Engineer: The target is a ferredoxin from Marinospirillum: MALLWVGATKLSAAATQPLLDSLQAGGLAWRESCRNGVCGVCACQLIRGQIDYRGRQPHALDAKERKQGKILPCIAYPASEQLEISSPAHPLNSLPLSSL

The starting design is a 94-residue minibinder: SAEEYVKEILTEKSNIKKIELFLKIGKIIEEKSDEDEQDEEIKAFLKFYRKKKKYFKSVLKSGKANEEELEDMLDSLSQFMSNIYDKLIAVLNR

Computed backbone of the complex, before any changes:
């Protein structure tokens, strides 16, 4: 079980499922579509920690994006005890419900 | 028709034929979308098309690719296109 930080929010991330599943189980309405790595709708920045795609291919990401720390939570598994990711610049789940 | 290309790619088994269909569909979607496209799934489709267009054309010309990676990519792409089918058809009918 890894610790997953999204801003000030701390979640548990089981190593048995992709980060997207843990984000949604933690109550974040993370943007997503394909869930297979091709579309990139779920993409975010890995700030610290490590992920493992476990044989899945992040088709939506080119080599530059991967080197810059962009990840696909729909197919990325935790590979460290702690991880921190940023939400996309304007996802629904990055805004407080009281925000307009 | 472009609508028929989308239906055909979703059931096509040949990787080469899928690439040909995808390039046709991608070109039409790009022509019918503008810089102000607001739908995130259509934007993601166009981004993938623009990123992979040169690679796919190279595969058609050379016949060389990592077959397992290509098949996984095309299967994943077909699943995505099936998921957003109604949106793709709506754009094609603009």
């Amino acid at each position: 079980m890894a610790l997953l930080w999204v801003g000030a929010t701390k979640l548990s991330a089981a190593a048995t499922q992709p980060l997207l599943d843990s984000l949604q189980a933690g109550g974040l309405a993370w943007r997503e579509s394909c869930r297979n790595g091709v579309c990139g709708v779920c993409a975010c920045q890995l700030i610290r920690g490590q992920i493992d795609y476990r044989g899945r291919q992040p088709h939506a990401l080119d080599a530059k994006e991967r080197k810059q720390g962009k990840i696909l939570p729909c197919i990325a598994y935790p590979a460290s005890e702690q991880l921190e990711i940023s939400s996309p610049a304007h996802p629904l789940n990055s805004l407080p419900l009281s925000s307009l | 028709s472009a609508e028929e290309y989308v239906k055909e790619i979703l059931t096509e088994k040949s990787n080469i034929k899928k690439i040909e269909l995808f390039l046709k569909i991608g070109k039409i979607i790009e022509e019918k979308s503008d810089e102000d496209e607001q739908d995130e799934e259509i934007k993601a489709f166009l981004k993938f098309y623009r990123k992979k267009k040169k690679y796919f054309k190279s595969v058609l010309k050379s016949g060389k690719a990592n077959e397992e990676e290509l098949e996984d990519m095309l299967d994943s792409l077909s699943q995505f296109m099936s998921n957003i089918y109604d949106k793709l058809i709506a754009v094609l009918n603009r």

Where do they meet?

Analyst: Mostly on target loops. From binder helix 3, Glu40 forms a salt bridge with target Arg31, Glu41 hydrogen-bonds to Ser33, Ala44 and Phe48 rest on Cys39 and Val38 respectively, and Lys47 and Lys51 pair with Glu65. From binder helix 4, Asp72 and Met73 meet target His59, Ser76 meets Asn36 and Val38, and Phe80 covers Cys34, Val38 and Cys39. All structures and binding effects here are computed, not measured.

Engineer: Does the binder gain or lose affinity with E41R and L77M?

Analyst: It is predicted to lose a great deal. No reliable bound pose emerges, so the new contacts are unknown. Arginine reverses the charge of the residue bonding to target Ser33, while binder Leu77 only grazes target Val38. The reversal is a plausible cause, but the replacements aren't separated.

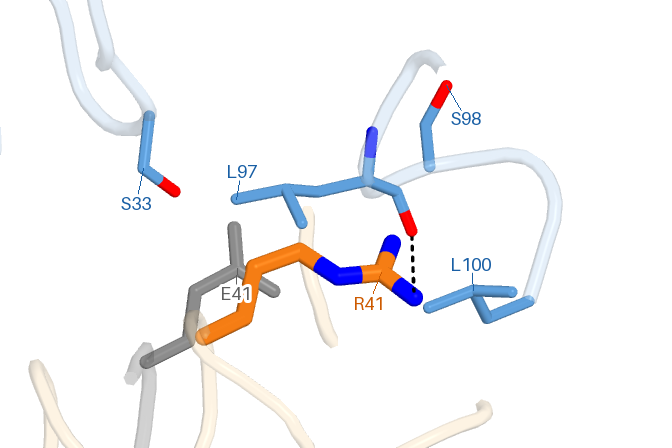
E41R near target Ser33, Leu97, Ser98 and Leu100, with the old side chain gray, the new one orange and target residues blue. Here and below, any dashes link polar atoms that lie close in one sampled model; the text counts only contacts that most of the models share.

Engineer: Does E41M with F80Y outperform the parent, our best design so far?

Analyst: No, it underperforms badly in the prediction, with no dependable placement. Methionine gives up the carboxylate facing target Ser33, and tyrosine brings a hydroxyl to the largely nonpolar patch around target Val38. Either could be costly.

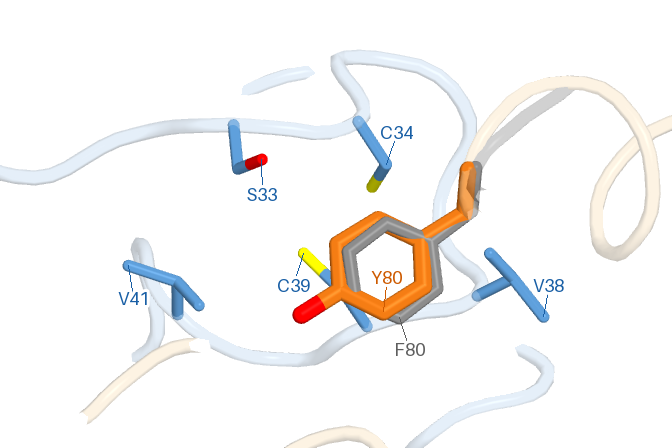
F80Y beside target Ser33, Cys34, Val38, Cys39 and Val41.

Engineer: Your verdict on M73S with F80I: tighter, looser or the same?

Analyst: Much looser, as modelled, and the pose is uncertain. In the parent, Met73 lies against target His59 and Phe80 against the nonpolar patch. Both replacements are smaller, so they may leave gaps at two places at once.

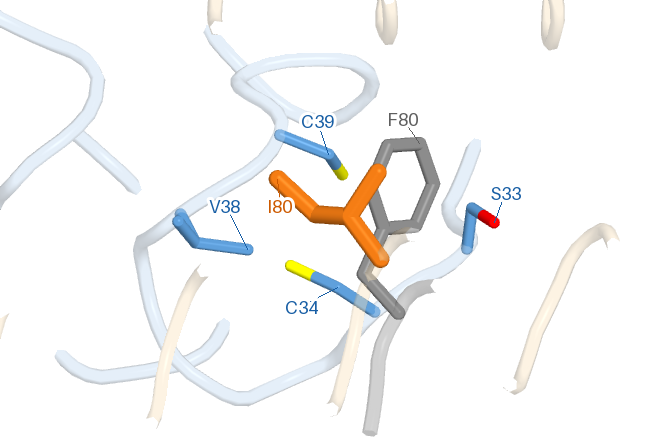
F80I laid onto the parent's pose, with target Ser33, Cys34, Val38 and Cys39.

Engineer: Evaluate D72L with Q79E: better binder, worse or equivalent?

Analyst: A far worse predicted binder, without a trustworthy complex. Leucine's side chain cannot hydrogen-bond to target His59 as aspartate's can, and glutamate adds charge where binder Gln79 just brushes target Asn36. I suspect the missing bond, though that is inference.

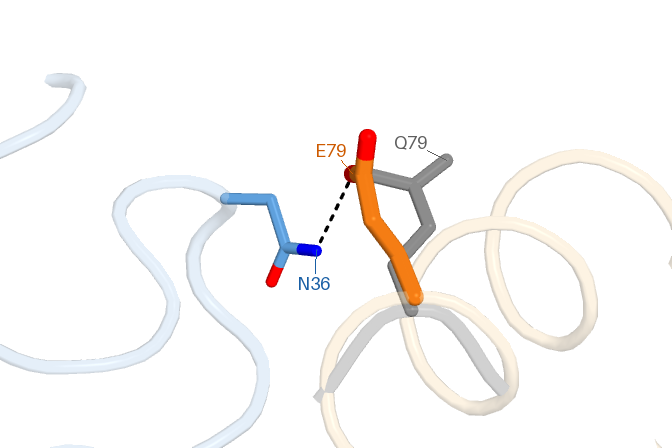
Q79E beside target Asn36.

Engineer: I'm thinking about M73Y with S76N. Worth it?

Analyst: Probably not; binding is predicted to fall steeply. Both replacements add bulk to helix 4, one facing target His59, the other Asn36 and Val38. With no convincing pose, I can't tell from this design which matters.

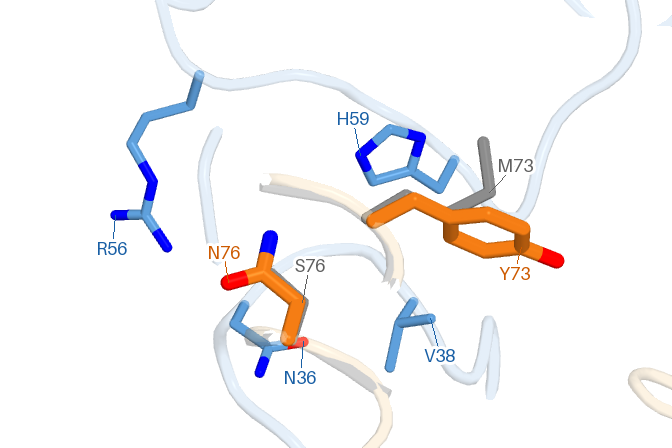
S76N and M73Y among target Asn36, Val38, Arg56 and His59.

Engineer: Does K51R with M73K gain or lose affinity?

Analyst: Computed affinity drops sharply, and no clear binding arrangement remains. The parent's Lys51 reaches both target Glu65 and the Ala60 backbone, a geometry arginine may not match despite its charge. Lysine at 73 also puts a charge where methionine lies against target His59.

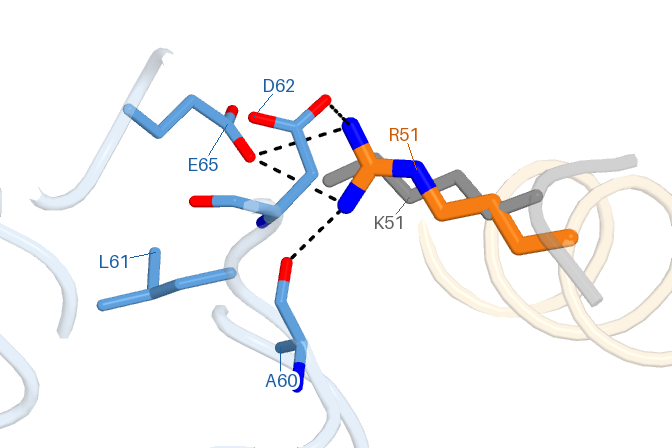
K51R near target Ala60, Leu61, Asp62 and Glu65.

Engineer: Does S76N alone outperform the parent?

Analyst: Yes, it is predicted to, and it becomes the parent. Asparagine keeps serine's backbone hydrogen bond to target Asn36 and adds one to that residue's own backbone, while giving up contact with Val38. Binder Met73 gains a backbone bond to target His59, and binder Leu77 settles against Val38. The longer polar side chain seems to suit this loop, which points to M73Y as the trouble in the earlier pair.

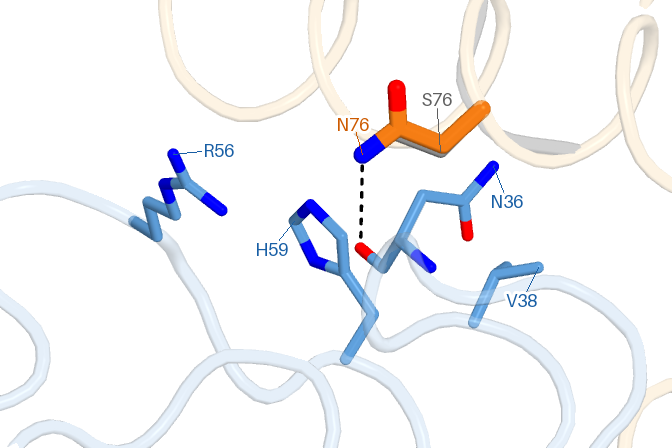
S76N among target Asn36, Val38, Arg56 and His59.

Engineer: And E20I: tighter, looser or the same?

Analyst: About the same in the prediction, so it isn't kept. Position 20 is on binder helix 2, where neither side chain has lasting contact with the target.

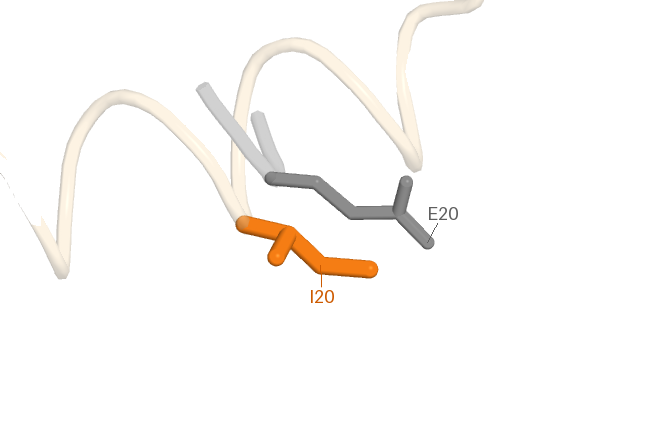
E20I, with no target residue close enough to draw.

Engineer: Is K47Q with F48W better, worse or equivalent?

Analyst: Far worse, as computed. Glutamine removes a positive charge near target Lys70 and finds no steady partner. Tryptophan stays against target Val38 and adds a hydrogen bond to its backbone, but binder Leu77 loses its hold on Val38. The larger ring may disturb its neighbours, though the contacts hardly explain so large a drop.

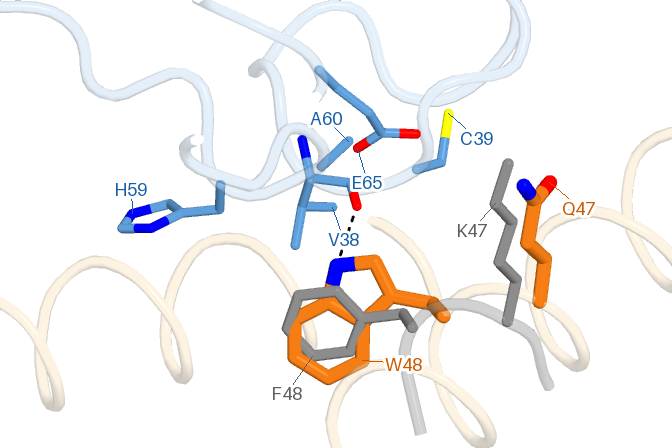
F48W and K47Q with target Val38, Cys39, His59, Ala60 and Glu65.

Engineer: Would E41R with N83M be worthwhile?

Analyst: Probably not; weaker binding is expected. Arginine still touches target Ser33 but lacks glutamate's hydrogen bond. Methionine lies against target Ser33 and Cys34, which asparagine scarcely reaches. The added packing may not repay the lost bond.

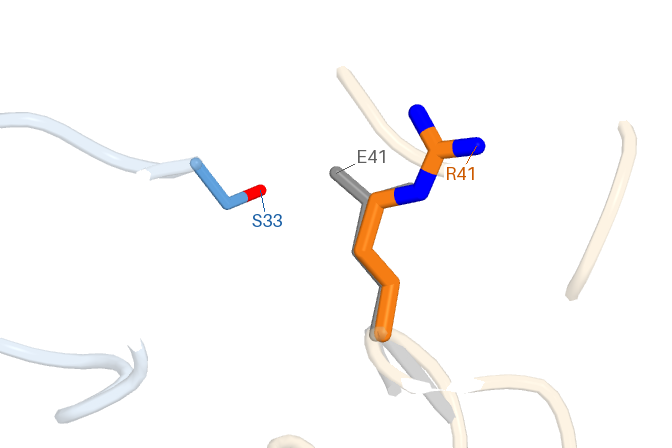
E41R beside target Ser33.

Engineer: Do I9F and L46V together raise or lower affinity?

Analyst: They raise predicted affinity, and both join S76N in the parent. Neither position, on binder helices 1 and 3, holds the target before or after, and binder Leu77 loses its packing against target Val38. The contacts don't explain the gain; an effect on the binder's own fold is possible.

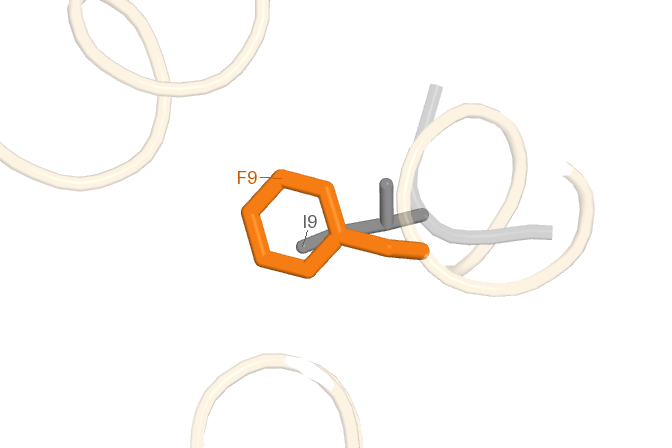
I9F, with no target residue within drawing range.

Engineer: Does Q79S outperform that parent?

Analyst: No, they are predicted to perform alike, so Gln79 stays. Either side chain only skims target Asn36, suggesting that neither contributes much.

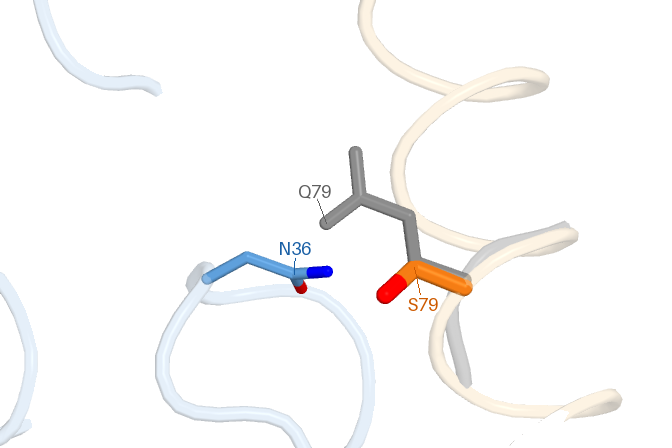
Q79S beside target Asn36.

Engineer: What's the verdict on E69Y with N83Q?

Analyst: Tighter, as modelled, and both are carried forward. On helix 4, position 69 trades glutamate's contact with target Gln57 for tyrosine's with His59. Glutamine, one carbon longer than asparagine, turns a glancing contact with target Ser33 into hydrogen bonds to its side chain and backbone. Either or both could account for the gain.

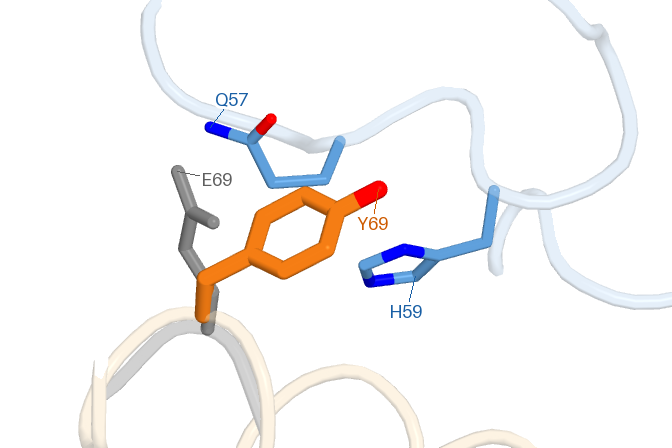
E69Y with target Gln57 and His59.

Engineer: How do you evaluate E40V with M73F?

Analyst: As a much worse predicted binder. Valine touches target Arg31 and Val41 but forfeits the salt bridge to Arg31. Phenylalanine keeps methionine's contacts with target His59 and reaches Val38. Binder Leu77 also gains Val38, while Asn76, which touches it in this parent, loses it. Binder Tyr69 gains a hydrogen bond to His59, and binder Lys47 approaches the like charge of target Lys70. Poorer charge pairing or crowding may outweigh the extra contacts.

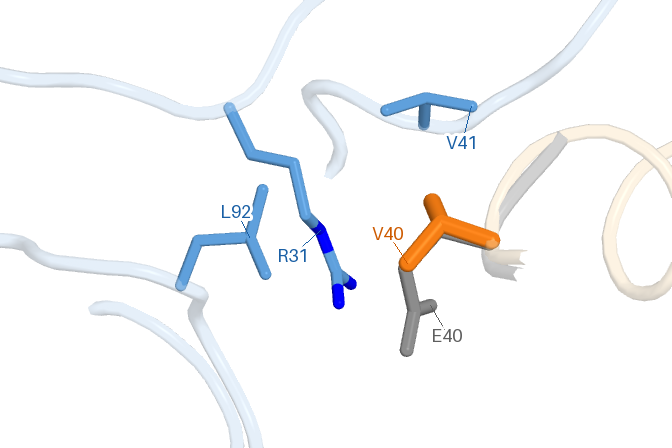
E40V near target Arg31, Val41 and Leu92.

Engineer: Is K54S with S62T worth making?

Analyst: Not for binding; little change is expected, and the parent stands. Both positions are on binder helix 3, with no sustained target contact before or after.

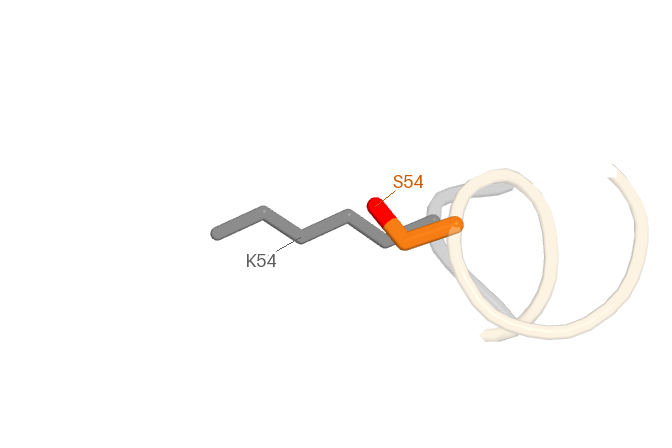
K54S, with no target residue near enough to show.

Engineer: Does F48R with L77G gain or lose affinity?

Analyst: A large loss is predicted, with no credible pose. In the parent, Phe48 rests on target Val38 and Leu77 lies at its edge. Arginine brings charge to that nonpolar spot, while glycine removes a side chain and tends to destabilize helices. Both may contribute.

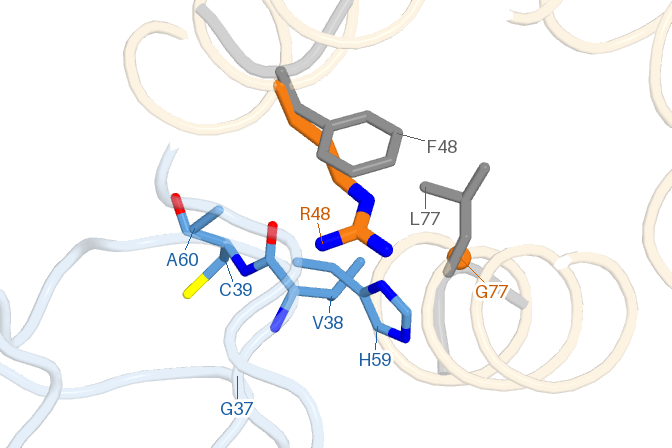
F48R and L77G laid onto the parent's pose, with target Gly37, Val38, Cys39, His59 and Ala60.

Engineer: Which design is best overall?

Analyst: The one carrying I9F, L46V, E69Y, S76N and N83Q, predicted to bind far better than the start, with a confidently modelled interface: SAEEYVKEFLTEKSNIKKIELFLKIGKIIEEKSDEDEQDEEIKAFVKFYRKKKKYFKSVLKSGKANEEYLEDMLDNLSQFMSQIYDKLIAVLNR

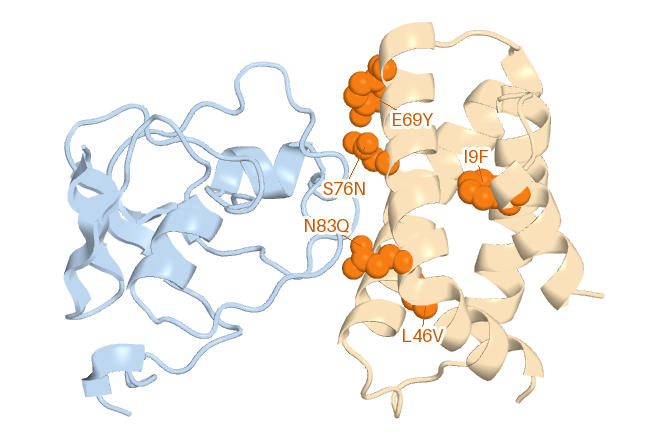
The whole final complex, target pale blue and binder pale orange, with side chains that differ from the start as orange spheres.

Engineer: So what does this target want from a binder?

Analyst: The predictions favor a nonpolar centre, with binder Ala44, Phe48 and Phe80 over the target's Cys34, Val38 and Cys39. Around it they favor polar groups that reach the loops: binder Asn76 for target Asn36, the one gain traced to a single replacement, and binder Glu41 and Gln83 for target Ser33. Binder Glu40 and Lys51 supply opposite charges to target Arg31 and Glu65. Target His59 takes packing from binder Tyr69 and Met73, and hydrogen bonds from Asp72, Lys52 and the Met73 backbone.

They argue against giving up the binder's acids at 40, 41 and 72, or exchanging Phe48, Met73 or Phe80, even for other hydrophobic residues. Those warnings all come from paired replacements, so individual blame remains uncertain.